Side-chain substitutions in an antibody against a YabP/YqfC sporulation protein

A lone tyrosine, lying on a β-strand near isoleucine, leucine and valine side chains, marks the site considered here on a YabP/YqfC family sporulation protein from Clostridia. The binder is an antibody Fv. All structures and binding effects below are model predictions, and experiments might show something different.

Target sequence: MGEKTDKVRFGLTGGTIRTEILGSRRLILEGCDGIVEYGAEEIGFRCGRQQVWVKGKNLQLVRVEEDSAVLTGKIEEVAYR

Starting Fv: VH: QVQLVQSGAEVKKPGSSVKVSCKASGGSFDVPVINWVRQAPGQGLEWMGGIVPVIDIANYAQKFQGRVTITADKSTSTAYMELSSLRSEDTAVYYCARQDPDYENSGYVLAVWGQGTTVTVSS VL: QSVLTQPPSASGTPGQRVTISCSGSSSNIGDTYVNWYQQLPGTAPKLLIYDDNERPSGVPDRFSGSKSGTSASLAISGLQSEDEADYYCAAREDGSLNLVFGGGIKLTVL

A model of the two together, with the target as the first chain:
Amino acid sequence: MGEKTDKVRFGLTGGTIRTEILGSRRLILEGCDGIVEYGAEEIGFRCGRQQVWVKGKNLQLVRVEEDSAVLTGKIEEVAYR
Amino acid sequence: QVQLVQSGAEVKKPGSSVKVSCKASGGSFDVPVINWVRQAPGQGLEWMGGIVPVIDIANYAQKFQGRVTITADKSTSTAYMELSSLRSEDTAVYYCARQDPDYENSGYVLAVWGQGTTVTVSS
Amino acid sequence: QSVLTQPPSASGTPGQRVTISCSGSSSNIGDTYVNWYQQLPGTAPKLLIYDDNERPSGVPDRFSGSKSGTSASLAISGLQSEDEADYYCAAREDGSLNLVFGGGIKLTVL
């Protein structure tokens, strides 16, 4: 169970969501503008009106830029909501 | 070459508060979790809590919930730990320590440690 | 009481192999990675082993880590006088960002 946040903004975007998974250990997410929830088993991203949720084990952010984030860990599920 | 430099030693009276700073240099501040660990004289390491600066959310060990506040100032790359309602048993060295993203397989390694801040609580 | 259990002390003589244990549960050691920290007298802790069994740059290969189930071990081969220190295991508590430490073990080199 991860820690919830009210609203976090780390860039401006309205573009297309792009999700890249490199093996089962690294995920690059573009087109998102904030973090909804951050935990070792689940990280949720706000991407305009949509959310992208990543579930797994030992998840952590490695980099956060204006409209992109990189995370590592054992990636088990990616859901668009 | 990330370094953590902490504020100097403090002597406090019971019932007061202490706020220790931890300034980071030589790397990204926003993403790594900044942790606080204390060590009473002759005792072991005790995790107090940590903060993820990018989301400005802190997590605390149950023992310290309600007495500790951990914050981060991204513009100065400085984390703070404030412990209130001090008692003599809070006398300890307080360390900040951070994860290093270069340890890609581990999520929660304390790779870099500050030099420690001695807080003495005495009447 | 520490969430992770370590014996309070251990000893060895130069050249010997010593093993330092750390016991936890399925919700920490069993489901997460174990890290080991060395603390020399009067200094801040230093990362010694990460991800159960990996060594950071600069840590001699006579230090090794292992994990089985809910227990972890740190082995020191070819024991040297400078290995006299306190050793702590640590892990993440599954389901949170919280870390837990062992109580520490004082290693004496005789």

Antibody residues are labelled HC (heavy chain) or LC (light chain), and unlabelled residues belong to the target. Numbering runs sequentially along each chain and follows no antibody scheme.

At the start, CDR-H2 lies against Tyr38, Ile35 and Val8, while HC Val31 of CDR-H1 covers the strand from Leu61 to Val64. CDR-H3 reaches Arg25, Arg26 and Gln60, and CDR-L3 meets Ala40, Glu41, Lys57 and Asn58. Each variant is built from and compared with the template, the best design so far.

1. HC I55V, HC N105A and LC D94S together are predicted to strengthen binding. In CDR-H2, the shorter valine keeps Ile35 but gives up Val8 and Tyr38. In CDR-H3, a hydrogen bond to Arg25 gives way to a backbone bond to Arg26. In CDR-L3, serine bonds to Asn58, replacing an aspartate that pairs with Lys57 but sits near the like-charged Glu41. Relief of that repulsion may help, though the pose also shifts and no single substitution can be credited. This variant becomes the template.

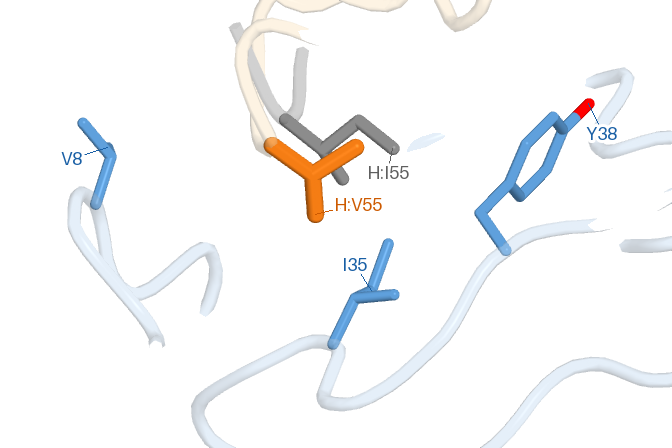
HC I55V is shown with the old side chain in gray, the new one in orange, and target Val8, Ile35 and Tyr38 in blue. Throughout, dashed lines are the polar contacts of just the one model drawn; the description keeps to bonds found in a majority of the models.

2. With HC I34V, HC Y103E and LC R92Q, predicted affinity stays about the same. Neither HC position, in CDR-H1 and CDR-H3 respectively, has a lasting target contact before or after. In CDR-L3, LC Arg92 hydrogen-bonds to the backbone of Asn58 and Leu59, whereas glutamine only grazes Asn58. Meanwhile, HC Val31 regains contacts with Leu61 through Arg63 that were lost in variant 1, which may compensate. The template is kept.

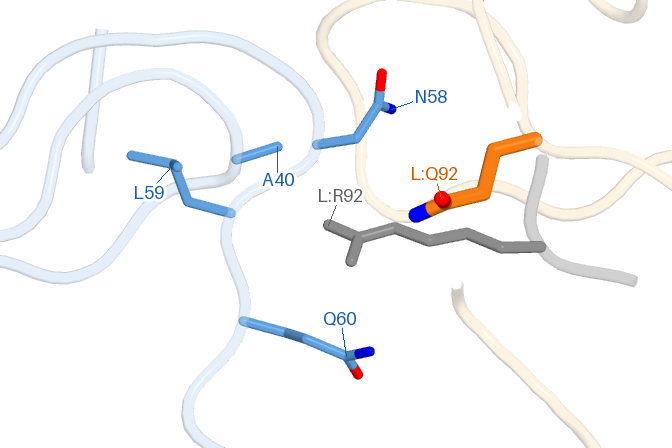
LC R92Q is shown with target Ala40, Asn58, Leu59 and Gln60.

3. The variant carrying HC V52Y, HC Q99M and LC R92H is expected to be a much weaker binder. In the template, HC Val52 of CDR-H2 rests against Tyr38, HC Gln99 of CDR-H3 skims Gln60 through Val62, and LC Arg92 bonds to the target backbone. The variant cannot be placed reliably, so crowding of Tyr38 by the new tyrosine is only a conjecture. None of these substitutions is kept.

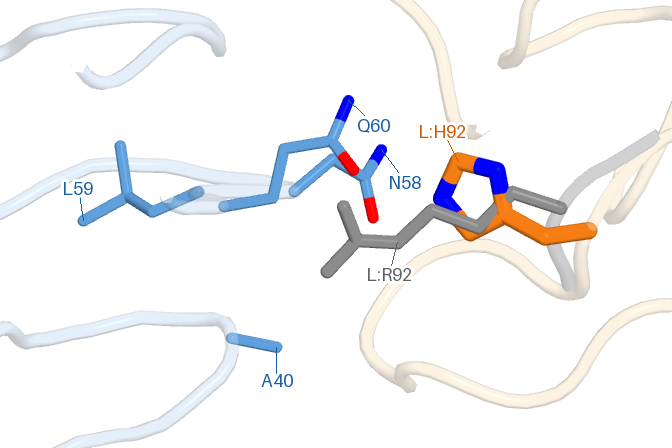
LC R92H is laid onto the template's pose beside target Ala40, Asn58, Leu59 and Gln60.

4. Pairing HC V33S with LC R92Q is predicted to stabilize the complex. HC position 33, in CDR-H1, makes no steady contact as either residue. The glutamine gives up arginine's hydrogen bonds but still lies against Asn58. The pose shifts, returning HC Val31 to Leu61 through Arg63. Since LC R92Q brings no net gain in variant 2, the serine may contribute indirectly, but neither substitution is tested alone. Both enter the template.

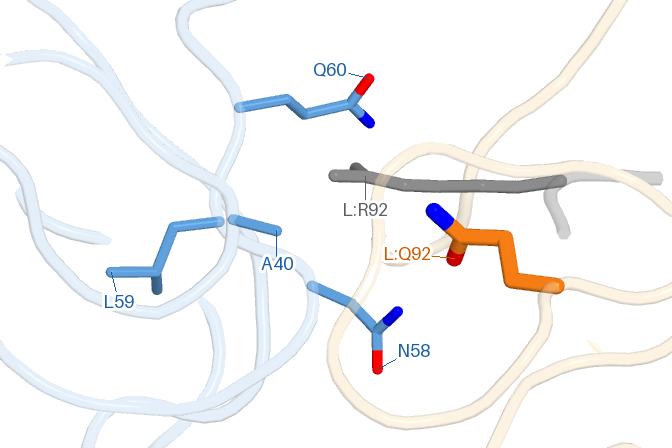
Target Ala40, Asn58, Leu59 and Gln60 are drawn around LC R92Q.

5. LC D31S leaves the modelled interaction essentially unchanged. The CDR-L1 aspartate forms a salt bridge with Lys57, and serine makes no lasting contact in its place. The bridge apparently contributes little, as is common when ion pairs compete with water. The template retains aspartate.

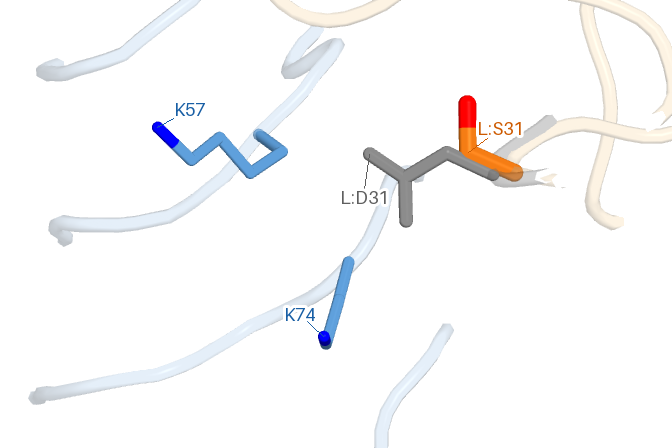
LC D31S appears with target Lys57 and Lys74.

6. With LC S94M, predicted affinity decreases. Serine lightly touches Lys57 and Asn58, whereas methionine lies against Lys57, and the salt bridge from LC Asp31 disappears. Variant 5 loses that bridge without penalty, so a likelier cost is placing nonpolar bulk beside a charged lysine. Serine stays.

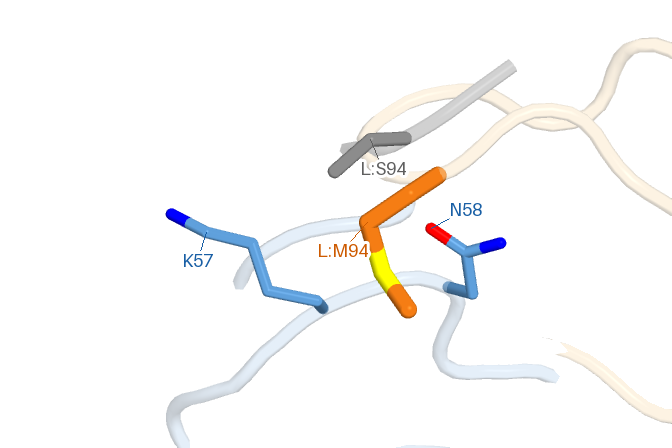
LC S94M is shown beside target Lys57 and Asn58.

7. HC V55W and LC S94Y together are predicted to destabilize the complex severely. The template's HC Val55 sits against Ile35 and Tyr38, and LC Ser94 borders Lys57 and Asn58. Large rings may be hard to accommodate in either place, but no dependable pose emerges to show which matters. The variant is set aside.

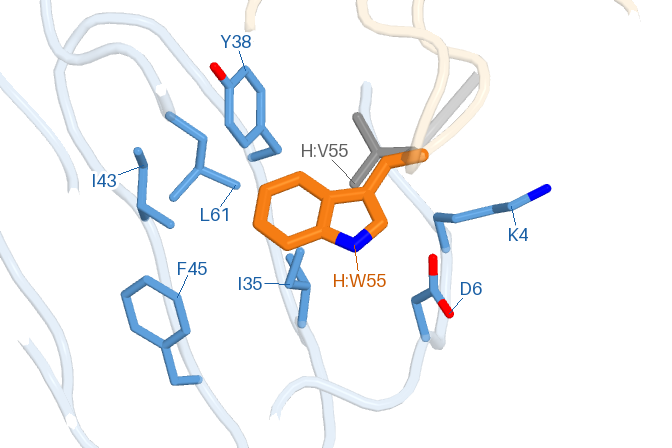
HC V55W is laid onto the template's pose among target residues including Ile35, Tyr38, Ile43 and Phe45.

8. LC S94W is predicted to weaken binding. Tryptophan spreads over Lys57, Asn58 and Lys74, much more surface than serine reaches, and the LC Asp31 salt bridge is again lost. As with methionine, a large hydrophobic group seems ill suited to this polar patch despite the added contact. The template is unchanged.

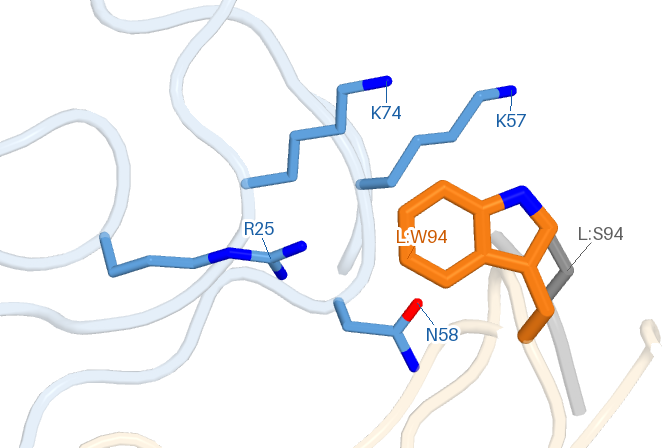
LC S94W is drawn with target Arg25, Lys57, Asn58 and Lys74.

9. When HC G107T is combined with LC S96H, the modelled interaction gets weaker. In CDR-H3, threonine preserves glycine's backbone hydrogen bond to Gln60, but nearby HC Ala105 switches its backbone bond from Arg26 to Thr72. In CDR-L3, histidine loses serine's backbone bond to Asn58 and only brushes Ala40. Either loop's adjustment could be responsible, and neither substitution is kept.

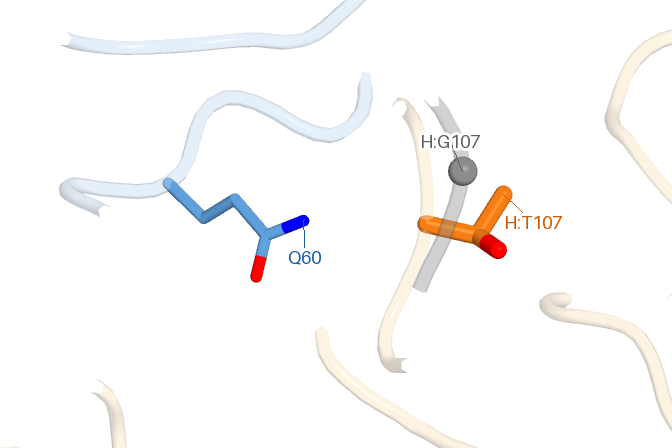
HC G107T is shown next to target Gln60.

10. HC P32V is expected to give a weaker binder. The CDR-H1 proline just reaches Leu61 and Val62, while valine settles against Val62 and HC Gln99 gains a hydrogen bond to Gln60. These contacts do not explain the decline; proline's rigid ring may help shape the loop. Proline stays.

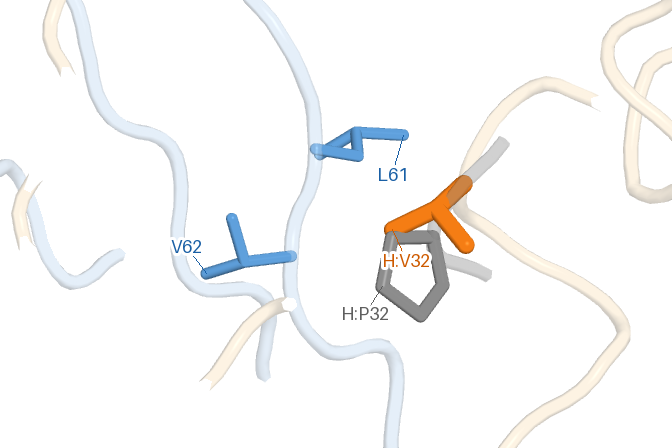
HC P32V appears beside target Leu61 and Val62.

11. HC V54I, HC Q99S and LC D31S together have little effect on predicted affinity. In CDR-H2, valine only grazes Ile35 and Leu61, whereas isoleucine fits against Val8, Ile35 and Val64. The serines give up light HC contacts with Gln60 and Val62 and the LC salt bridge to Lys57. Gains and losses may cancel, and the template stands.

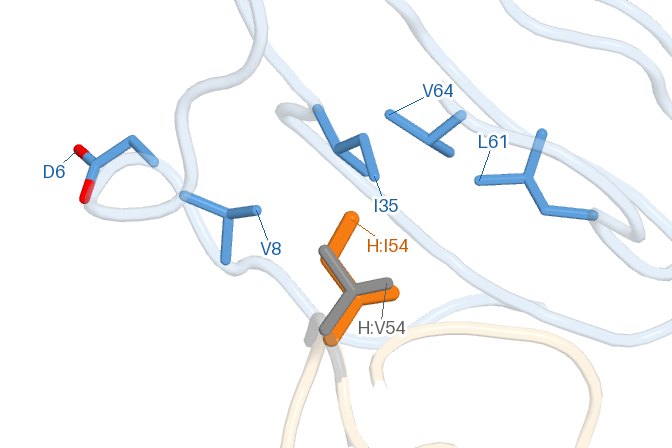
HC V54I is shown among target Asp6, Val8, Ile35, Leu61 and Val64.

12. With HC A105S, the complex is predicted to be about as stable as before. Both residues hydrogen-bond to Arg26 through the backbone, and the added hydroxyl finds no new target partner. Either small side chain seems acceptable, and alanine remains.

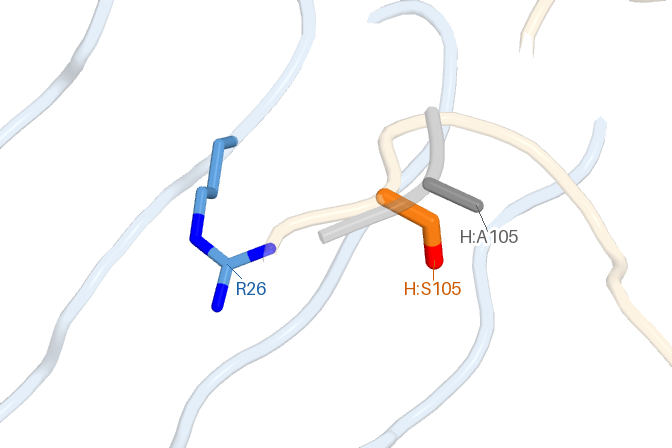
HC A105S is drawn with target Arg26.

13. LC L97R is predicted neither to strengthen nor to weaken binding. At this CDR-L3 position, arginine keeps leucine's contact with Ala40 and extends to Tyr38. Its aliphatic stem probably stands in for leucine, while its charge forms no salt bridge with the target. The template keeps leucine.

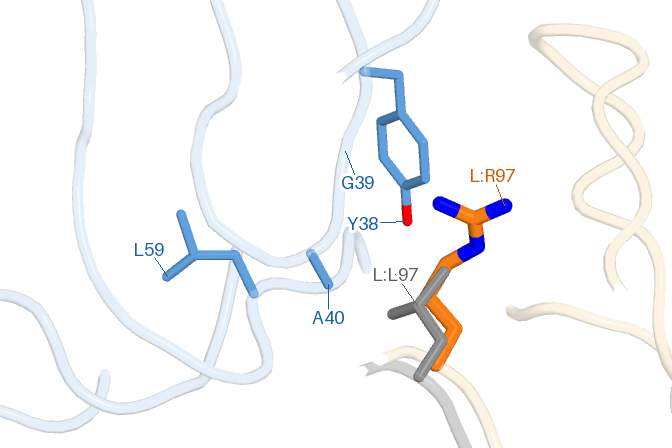
LC L97R is shown with target Tyr38, Gly39, Ala40 and Leu59.

14. HC Q99W with LC G95H is predicted to destabilize the complex. Tryptophan covers Gln60, Val62 and Thr72, where glutamine only skims the first two. In CDR-L3, histidine loses glycine's backbone hydrogen bond to Asn58 and scarcely reaches Glu41. The loop may need glycine's conformational freedom, or the tryptophan may be too bulky; the pair does not separate these causes. Both are dropped.

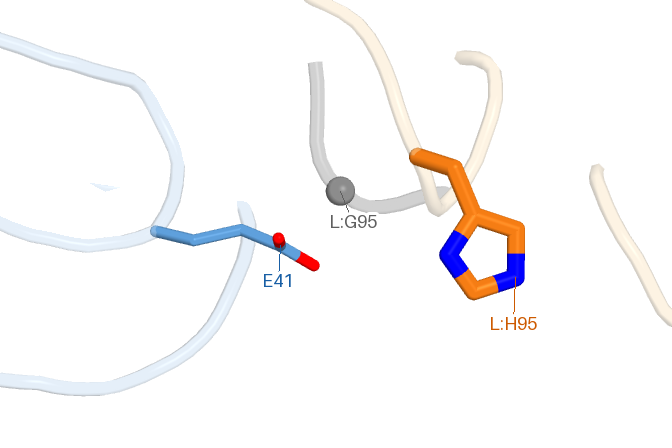
LC G95H is shown near target Glu41, with the template laid onto the variant's pose.

15. On substituting HC P101N, predicted affinity decreases. The CDR-H3 asparagine keeps proline's backbone hydrogen bond to Arg63 and also leans on that residue, but HC Val31 loses contact with Val62. Proline may hold the loop in a shape that supports its neighbors, and it is retained.

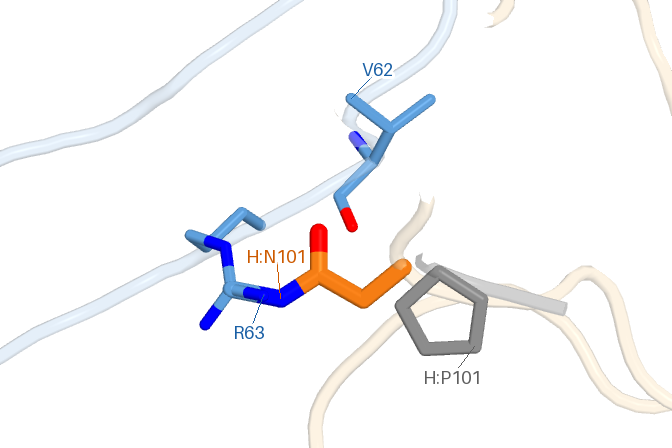
HC P101N appears with target Val62 and Arg63.

16. With HC A105I, HC Y108G and LC T32L, the modelled interaction gets far weaker. Isoleucine loses the backbone bond to Arg26 and only brushes Val62 and Thr72. Glycine bonds to Gln60 through the backbone but removes the CDR-H3 ring that rests there. In CDR-L1, leucine meets Asn58 more fully than threonine does. Disruption of CDR-H3 is a plausible cause, although no substitution is isolated. The variant is discarded.

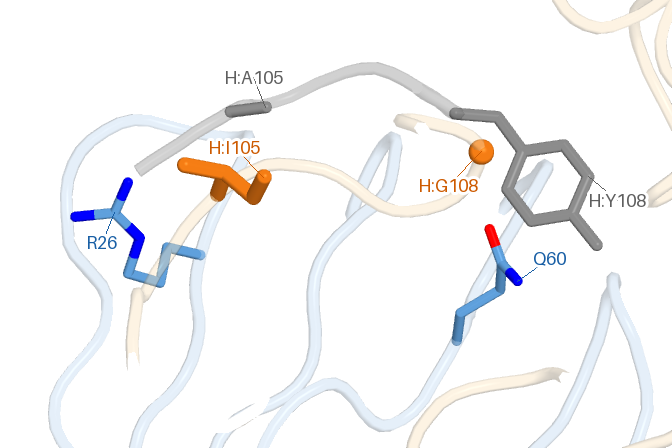
HC A105I and HC Y108G are shown with target Arg26 and Gln60.

17. HC V54I alone is predicted to strengthen binding. Where valine just reaches Ile35 and Leu61, the longer isoleucine nestles among Val8, Phe10, Ile35 and Val64, probably filling a hydrophobic hollow more completely. This suggests that the accompanying substitutions mask its benefit in variant 11, with HC Q99S the likelier cause because LC D31S alone is neutral. The variant becomes the template.

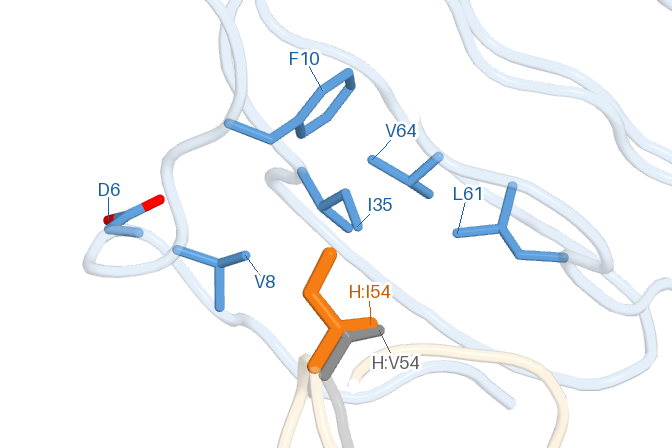
HC V54I is drawn among target residues including Val8, Phe10, Ile35 and Val64.

18. LC S96R is expected to bind about as well as the template. Arginine trades serine's backbone hydrogen bond to Asn58 for a glancing contact with Ala40, and LC Gln92, LC Glu93 and LC Gly95 also release Asn58. New contacts with Gln60, made by HC Pro32 and through hydrogen bonds from HC Ser33, may make up the difference. The substitution is not carried forward.

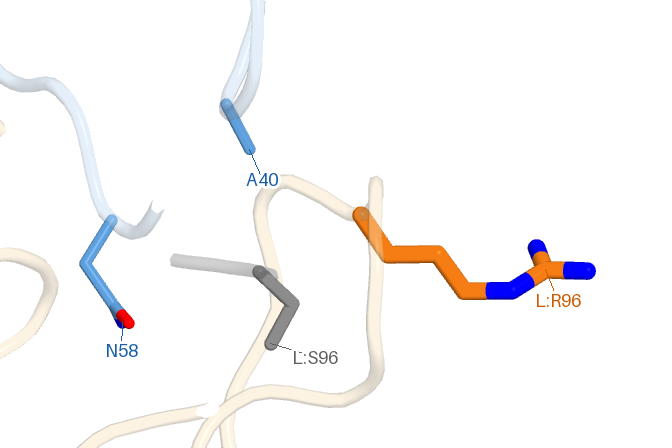
LC S96R is shown with target Ala40 and Asn58.

The best design overall is variant 17, which carries HC V33S, HC V54I, HC I55V, HC N105A, LC R92Q and LC D94S. It is expected to be a much stronger binder than the starting Fv, and its interface is modelled with confidence.

Final Fv: VH: QVQLVQSGAEVKKPGSSVKVSCKASGGSFDVPSINWVRQAPGQGLEWMGGIVPIVDIANYAQKFQGRVTITADKSTSTAYMELSSLRSEDTAVYYCARQDPDYEASGYVLAVWGQGTTVTVSS VL: QSVLTQPPSASGTPGQRVTISCSGSSSNIGDTYVNWYQQLPGTAPKLLIYDDNERPSGVPDRFSGSKSGTSASLAISGLQSEDEADYYCAAQESGSLNLVFGGGIKLTVL

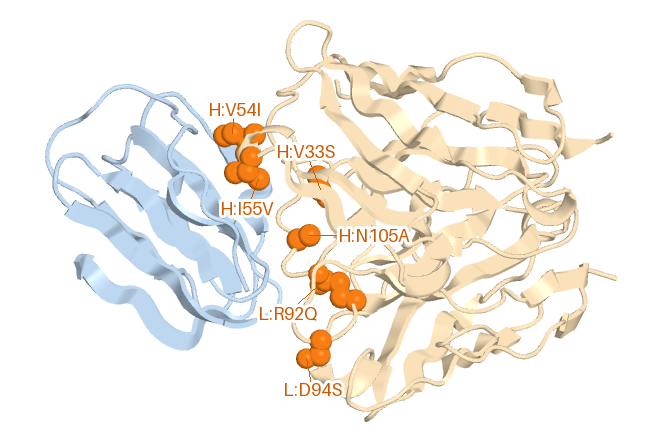
The whole final complex is shown with the target in pale blue, the binder in pale orange, and side chains that differ from the start as orange spheres.

Against this target, the predictions favor medium-sized aliphatic side chains on the hydrophobic face. HC Val52, HC Val55 and HC Ile57 gather around Tyr38, and HC Val31 spans Leu61 through Val64. HC Ile54, the only gain traced to a single substitution, reaches Val8, Phe10, Ile35 and Val64. Aromatic residues at HC positions 52 and 55 fare very poorly, though they are tested only in combinations.

Along the polar edge, the predictions favor compact residues and backbone hydrogen bonds. LC Gln92 rests on Asn58, while LC Glu93, LC Gly95 and LC Ser96 make backbone bonds to it. LC position 94 does better with serine than with a large hydrophobic side chain. In CDR-H3, the favored arrangement keeps HC Tyr108 against Gln60, HC Asp102 paired with Arg63, and a small residue at HC position 105.

The salt bridge to Lys57 appears dispensable, and LC positions 96 and 97 tolerate arginine. HC Pro32 and HC Pro101 are best left in place, since the replacement tried at each makes closer local contact yet lowers predicted affinity.